# Design review: an antibody Fv against cyanobacterial nitrate reductase

Target, nitrate reductase from Cyanophyceae (possibly a single domain): MSFSLGKQFQKASSEKTKQIKQWIYQALEIDDEISISLSQLQCTEPGCPPIETVINVMTNPVQQYKIHKSIAEIEYTDISLLKQNK

Starting Fv: VH: QVQLVESGGGVVRPGRSLRLSCAASGFTFSYSAMNWVRQAPGKGLEWVAYINHDGSNKYYRDSVKGRFTISRDDSKNTLYLQMNSLRTEDTAVYYCARGPVDVFDDGGSPILMDVWGLGTTVTVSS VL: DIVMTQSPLSLSVTPGEPASISCRSSQSLLNSDGFNYLDWYLQKPGHSPQLLIYLALVRFSGVPDRFSGSGSGTEYTLKISRVEAEDVGVYYCMQDLTSPITFGQGTKLEIK

Computed backbone of the complex, before any changes:
Amino acid sequence: MSFSLGKQFQKASSEKTKQIKQWIYQALEIDDEISISLSQLQCTEPGCPPIETVINVMTNPVQQYKIHKSIAEIEYTDISLLKQNK
Amino acid sequence: QVQLVESGGGVVRPGRSLRLSCAASGFTFSYSAMNWVRQAPGKGLEWVAYINHDGSNKYYRDSVKGRFTISRDDSKNTLYLQMNSLRTEDTAVYYCARGPVDVFDDGGSPILMDVWGLGTTVTVSS
Amino acid sequence: DIVMTQSPLSLSVTPGEPASISCRSSQSLLNSDGFNYLDWYLQKPGHSPQLLIYLALVRFSGVPDRFSGSGSGTEYTLKISRVEAEDVGVYYCMQDLTSPITFGQGTKLEIK
């Protein structure tokens, strides 16, 4: 088979992403065996900032949170506020 | 208000060329990856091509490689598909679809096609 | 290429009853990051596709909670707990782990 077996779309997480996940584990008291996914999307609603980061905590059911910042802009205080907002 | 509108479809003979356009509005076009997906009459969805935010990464299905070129012009908020050497099996409705934000790429994001156009019809027949 | 195979290809459901659609991949969609790169789309009659589920499990924004996804590796399921008339259309699974992106053949859902 040639190199046309397909290319991985999915890359290793950045250091910022790993740091944000660690903040999520700590602030939301998530078992470290539970996977956390981050995705950057464009917000489509009126008045919304153009970038949102969607956080999926892969419990059953999945717990989803949104932060209206790019991953690069997220700080610990943004994560700590998720606990207060459910 | 977020919208994708395809144009440039038509009826052509095999071997001819067409250029499809996809006009984007209501979002920051330059932040997102984009896709073309097609659907032959009465058939399922078939991914055609992908382009990242700055055009540095392009991927194609094998059956169109060397014949189709995906491109983008961020100053016009427009995605393109140049289709050369068209074949009857290229007959389909062609959709453009917005992917995730990848200008701030940090890895690990799924390829989400969260906004689709209405499609433009390409018919290749003798 | 990763081949995506859906079952059934068609089903008719009485409103209010559940529906279940299966998707099998020719290779595992489980990535080293622990996620399954399997999405579900719905194409309603006369419309463009719309995203329902991503990462096998996650409902996209605005998708009713009667839709749920499950599965891992090579086998995945989309469930609709109580089918409504607006759910009519063709359902596609899709993998985005590797290029080329590939869809299943589609499952047409109709109301009896």

The site comprised the target's N-terminal loop around Phe9, a strand from Ser35 to Gln42 with Ile51 nearby, and a patch formed by Asn56, Met58 and Val62. Every structure and effect described here was computed, and none was measured.

Numbering is sequential along each chain. Binder residues are marked heavy or light, and unmarked residues belong to the target. Each mutant was made from the template, the best design up to that point.

## The N-terminal loop and Gln42

The first mutant changed light asparagine 31 to aspartate, tyrosine 37 to leucine, leucine 97 to arginine and threonine 98 to glycine. The old residues lined Gly6 through Gln10, with light Leu97 bonded backbone to backbone with Phe9. The predicted consequence was roughly preserved binding, and the starting design remained the template. In a shifted pose, light Asp31 and Asp33 formed salt bridges with Lys7, perhaps offsetting lost Phe9 contacts.

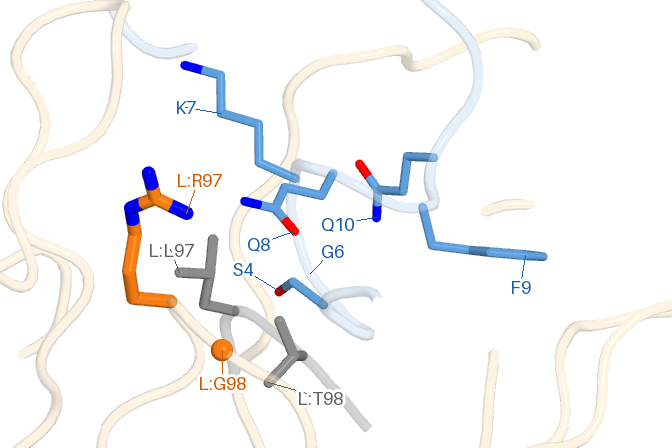
Light leucine 97 to arginine and threonine 98 to glycine near Ser4 and Phe9, with old side chains gray, new ones orange and target residues blue. Here and below, any dashes link polar atoms that lie close in one sampled model; some don't hold up in repeat predictions, and the text doesn't count them.

Next came heavy proline 100 to tryptophan and light asparagine 31 to leucine. The proline had grazed Gln40 and Leu41, the asparagine Gln8 and Gln10. So modified, the Fv was predicted to bind far less readily. Heavy Trp100 lay against Phe9, the pose moved, and heavy Val101 lost its backbone bond with Gln40. The bulky indole may have pried CDR-H3 off the strand.

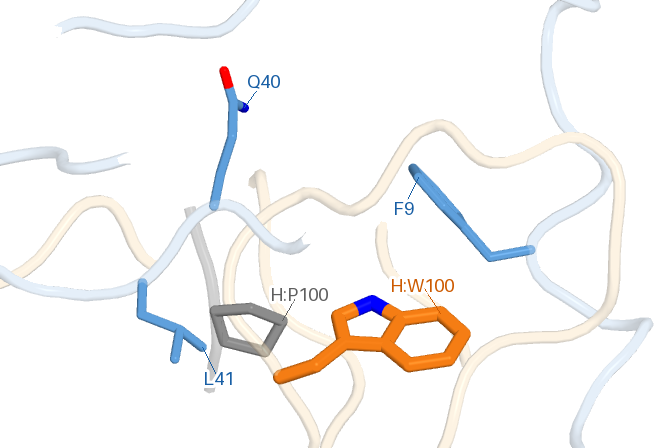
Heavy proline 100 to tryptophan, with Phe9, Gln40 and Leu41.

Heavy phenylalanine 27 to tyrosine and tyrosine 31 to tryptophan altered two rings resting on Gln42, the latter also on Ile51. With these mutations, the complex was expected to be about as stable as before, and the template stood. Both new rings kept those contacts, and heavy Arg98 gained a hydrogen bond to the Gln42 backbone. This edge apparently tolerated aromatic exchanges.

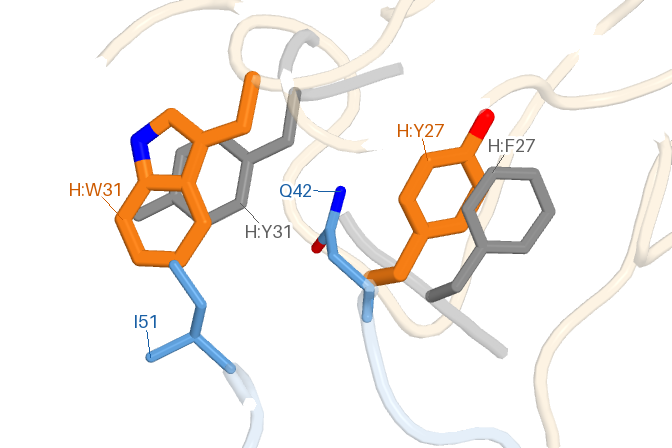
Heavy tyrosine 31 to tryptophan and phenylalanine 27 to tyrosine beside Gln42 and Ile51.

Heavy phenylalanine 27 to asparagine accompanied light leucine 57 to phenylalanine, leucine 97 to histidine and serine 99 to phenylalanine. The first two positions had touched Gln42 and Met58, and the others had backbone bonds with Phe9 and Lys7. For predicted binding, this mutant was far inferior to the template. The pose changed and both bonds disappeared, although light Phe99 met Gln8. Loosening the loop and strand together probably explained the drop.

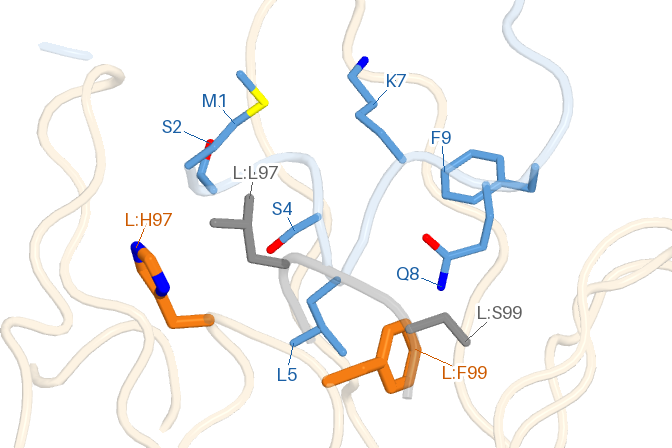
Light leucine 97 to histidine and serine 99 to phenylalanine near Leu5, Lys7, Gln8 and Phe9.

## Ser35 and the Met58 patch

Heavy valine 103 to aspartate and proline 110 to isoleucine came with light phenylalanine 35 to asparagine. The valine had no steady partner, the proline skimmed Gln10 and Ser39, and the phenylalanine covered Ser35, Ile36, Ser37 and Met58. The computed result was strengthened binding, and this mutant became the template. Light Asn35 hydrogen-bonded to Ser35, while heavy Ser109 and light Asn31 and Tyr37 engaged Lys11. The new heavy residues made only glancing contacts. A small amide plausibly suited the polar Ser35, though no mutation was tested alone.

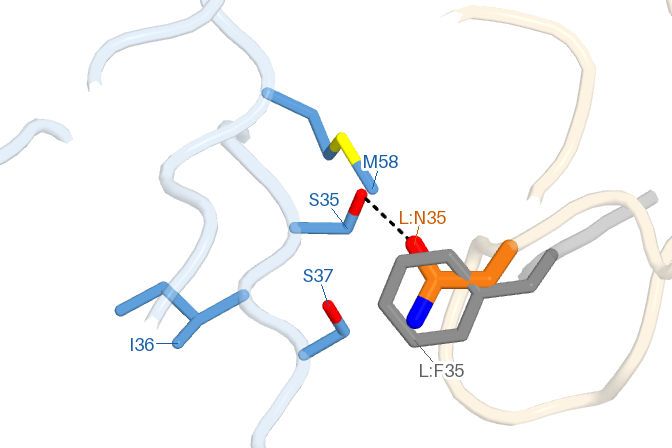
Light phenylalanine 35 to asparagine, with Ser35, Ile36, Ser37 and Met58.

The next mutant combined heavy phenylalanine 27 to methionine, tyrosine 31 to arginine and lysine 58 to proline with light leucine 55 to phenylalanine. The old rings had touched Gln42 and Ile51, the lysine nothing consistently, and the leucine Met58. This Fv was modelled as binding less readily. Light Phe55 added contact with Ser37, but heavy Met27 scarcely reached Gln42 and heavy Ser109 lost its bond to Lys11. Those losses may have outweighed the added packing.

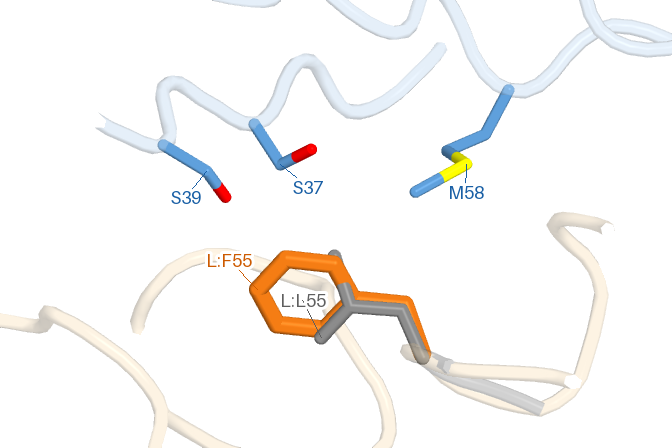
Light leucine 55 to phenylalanine near Ser37, Ser39 and Met58.

Light valine 58 to leucine was paired with light aspartate 96 to glutamine. The valine had nestled against Asn56, Met58 and Val62, and the aspartate's backbone had bonded to Lys11. Given both changes, the complex was expected to be much less stable. No reliable pose emerged, so contacts could not explain the result.

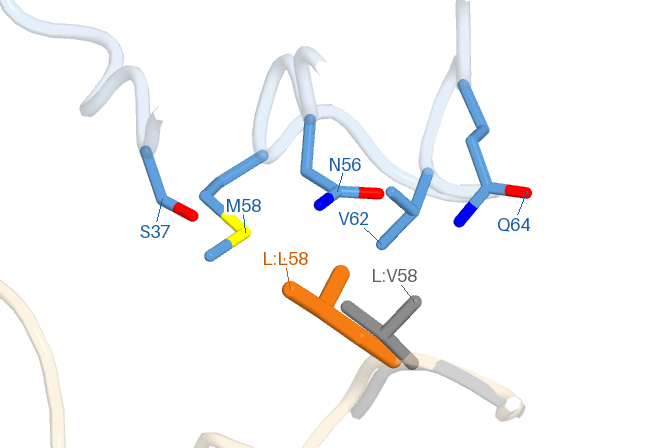
Light valine 58 to leucine, with Asn56, Met58 and Val62.

Light valine 58 to phenylalanine, on that same patch, came with light leucine 97 to arginine and the reversion of heavy aspartate 103 to valine. The leucine had leaned on Lys11, and the aspartate had brushed Ser14, Thr17, Gln40 and Ile71. As a binder, the mutant was predicted to fall far below the template. Again the pose was uncertain. Both mutants had enlarged light Val58, which hinted at limited room without establishing it.

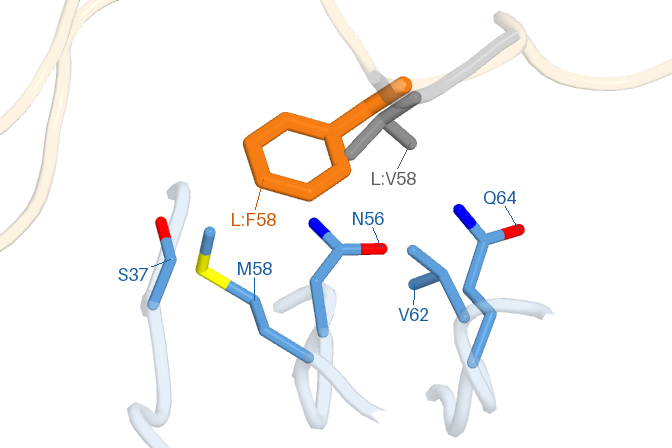
Light valine 58 to phenylalanine beside Asn56, Met58 and Val62.

## CDR-L3 and the N-terminal backbone

Heavy isoleucine 111 to phenylalanine and light threonine 98 to glycine replaced residues lying against Phe9 and Gln8, respectively. The predicted effect was stronger binding, and both were carried forward. Heavy Phe111 kept the Phe9 contact, light Gly98 only skimmed the loop, light Leu97 gained Gln8, and heavy Pro100 settled on Leu41. Aromatic packing, a more pliable CDR-L3 or both could have helped.

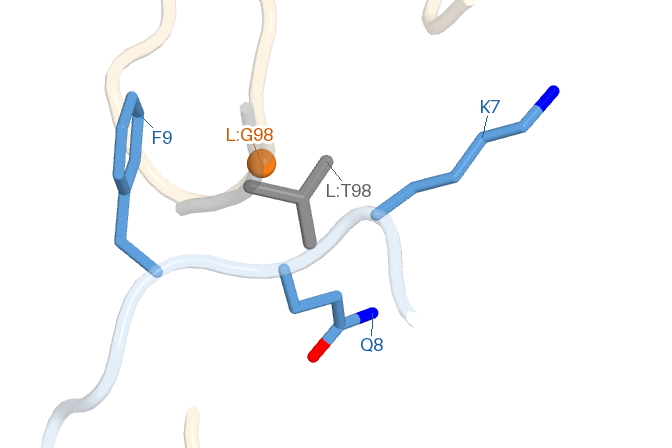
Light threonine 98 to glycine alongside Lys7, Gln8 and Phe9.

Heavy serine 109 to glutamine was combined with light asparagine 31 to aspartate, leucine 97 to phenylalanine and proline 100 to threonine. All but the proline, which lacked a steady partner, had contacted Lys11, and the leucine also held Gln8 and the Phe9 backbone. The resulting Fv was predicted to bind more readily and became the template.

The pose shifted: light Asp31 formed a salt bridge with Lys7, light Phe97 paired with the backbone of Lys7 and Gln8, and the heavy Gln109 backbone bonded to Gln10. Heavy Tyr50, Tyr59 and Phe111 now gathered around Leu5. Charge pairing and burial of that leucine likely contributed, although light Asp31 had made the same bridge in the first mutant without a net gain.

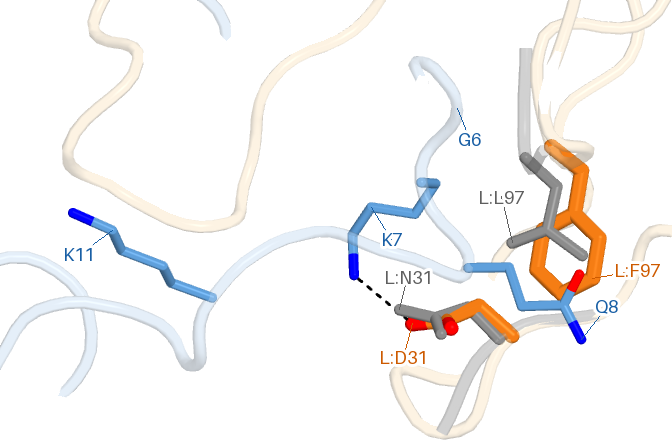
Light leucine 97 to phenylalanine and asparagine 31 to aspartate, with Gly6, Lys7, Gln8 and Lys11.

Heavy threonine 28 to aspartate and arginine 98 to glutamine joined light tyrosine 54 to leucine and glycine 98 to leucine. The threonine, tyrosine and glycine had hydrogen-bonded to Gln42, Asn56 and Gly6, respectively, while the arginine grazed Gln42 and Thr44. With this set, the modelled complex was far less stable. It had no dependable pose, so removal of the tyrosine hydroxyl and crowding at the glycine remained only possible causes.

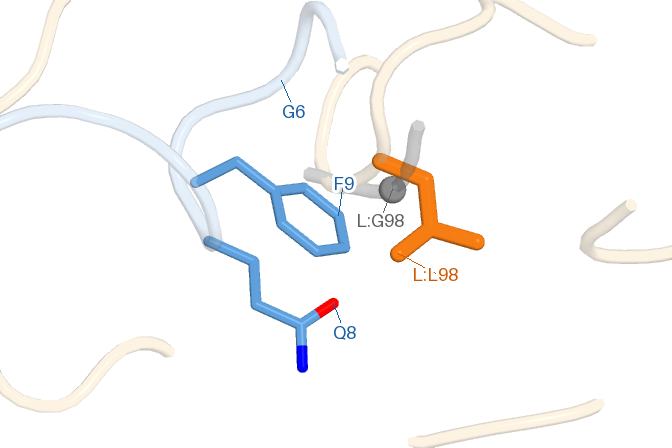
Light glycine 98 to leucine near Gly6, Gln8 and Phe9, with the mutant laid onto the template's pose.

## CDR-H3 and the strand at Gln40

Heavy proline 100 to leucine and valine 101 to leucine came with light tyrosine 37 to tryptophan and serine 61 to tryptophan. The valine had paired with the Gln40 backbone and touched Leu41, Gln42 and Ile51. The proline had met Leu41, the tyrosine Lys7 and the serine, faintly, Lys66. In predicted binding, the mutant was greatly inferior to the template. Light Trp61 packed against Lys66, but the pose moved, and the Gln40 bond and some Leu5 packing were lost. Disturbing both anchors was the likely cost.

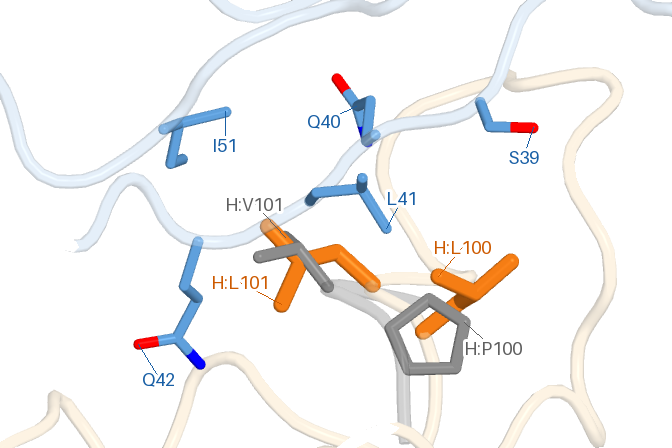
Heavy valine 101 to leucine and proline 100 to leucine beside Gln40, Leu41, Gln42 and Ile51.

Another mutant changed heavy valine 101 to isoleucine at that strand contact, heavy leucine 112 to valine against Leu41, and light valine 58 to tyrosine on the Met58 patch. The computed consequence was greatly weakened binding. In an altered pose, heavy Ile101 lacked the Gln40 bond, heavy Val112 hardly reached Leu41, and light Tyr58 exchanged Val62 for Ser37. The strand may have required an exact fit, though the tyrosine could also have displaced the Fv.

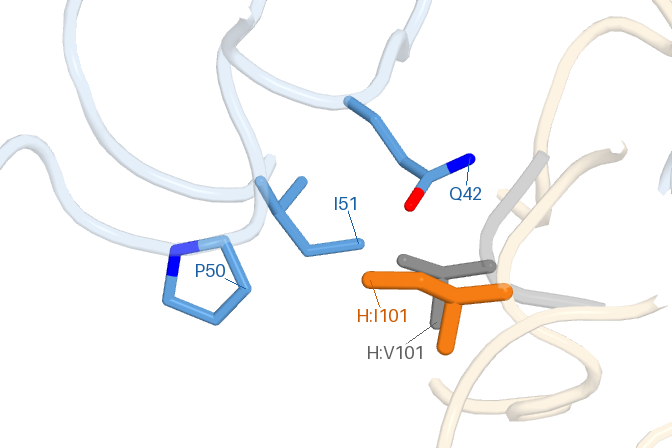
Heavy valine 101 to isoleucine near Gln42, Pro50 and Ile51, with the old binder laid onto the new pose.

Heavy serine 32 to methionine, valine 101 to alanine, aspartate 103 to asparagine and leucine 112 to valine all faced the strand. The serine had bonded to Gln42 and the valine to Gln40, while the aspartate brushed Gln40 and the leucine touched Leu41. Thus altered, the Fv was expected to bind much less readily. Heavy Ala101 kept the backbone bond, but neither it nor heavy Val112 held Leu41, and heavy Met32 met Gln42 without a hydrogen bond. Backbone pairing alone seemed insufficient.

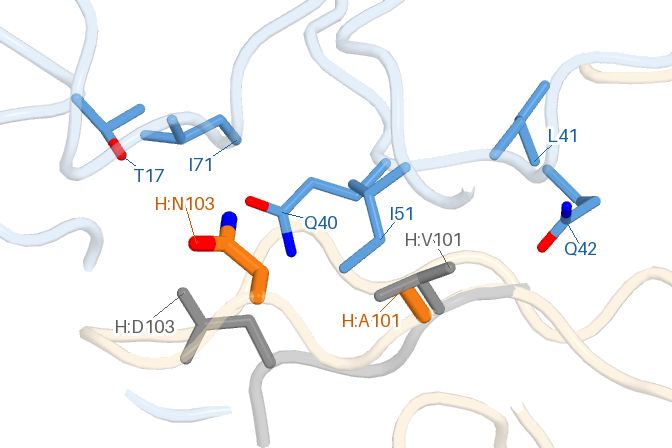
Heavy valine 101 to alanine and aspartate 103 to asparagine, with Gln40, Leu41, Ile51 and Ile71.

Heavy threonine 28 to leucine, arginine 98 to serine, valine 101 to phenylalanine and leucine 112 to tryptophan were also combined. The threonine's backbone had bonded to Gln42, the arginine lay close by, and both aliphatic residues touched Leu41. Carrying these mutations, the complex was predicted to be far less stable. Heavy Phe101 and Trp112 kept their predecessors' contacts, but Gln42 lost its bonds to heavy positions 28 and 32. That loss, or strain from the larger rings, may have been responsible.

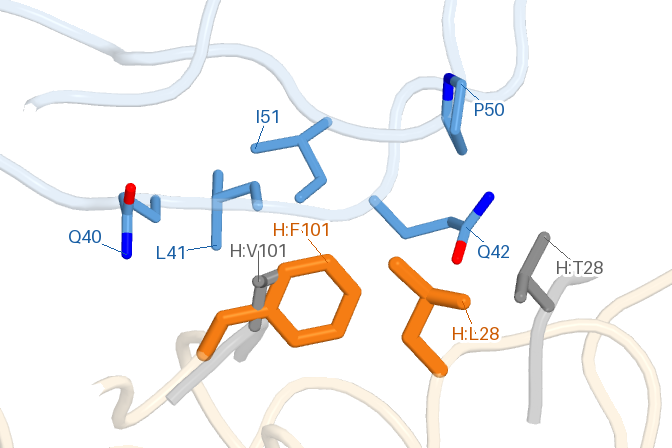
Heavy valine 101 to phenylalanine and threonine 28 to leucine near Gln40, Leu41, Gln42 and Ile51.

## The whole interface

The best design was the template that introduced heavy Gln109 and light Asp31, Phe97 and Thr100, retaining heavy Asp103, Ile110 and Phe111 and light Asn35 and Gly98. It was predicted to bind far better than the starting Fv, with a confidently modelled interface.

Final Fv: VH: QVQLVESGGGVVRPGRSLRLSCAASGFTFSYSAMNWVRQAPGKGLEWVAYINHDGSNKYYRDSVKGRFTISRDDSKNTLYLQMNSLRTEDTAVYYCARGPVDDFDDGGQIFLMDVWGLGTTVTVSS VL: DIVMTQSPLSLSVTPGEPASISCRSSQSLLDSDGNNYLDWYLQKPGHSPQLLIYLALVRFSGVPDRFSGSGSGTEYTLKISRVEAEDVGVYYCMQDFGSTITFGQGTKLEIK

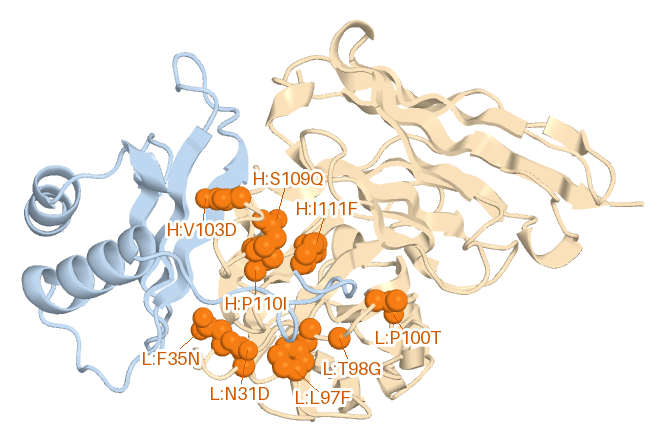
The final complex, with the target pale blue, the binder pale orange and side chains that differ from the start as orange spheres.

Along the strand, the predictions favored compact, nonpolar heavy Pro100 and Val101, heavy Leu112 against Leu41, and hydrogen bonds to Gln42 from heavy Thr28 and Ser32, flanked by aromatics at heavy 27 and 31. At the N-terminal loop, they favored acidic light 31 and 33 beside Lys7, heavy-chain aromatics around Leu5, and backbone pairing through light 96 to 99, with glycine at light 98. Elsewhere they preferred polar light Asn35 at Ser35, light Tyr54 bonded to Asn56, and small, hydrophobic light Val58 on the Met58 patch.

They disfavored enlarging light Val58 or heavy Pro100, resizing heavy Val101 or Leu112, and giving up the Gln42 bonds. Because mutations always came in groups, each of these preferences remained an inference.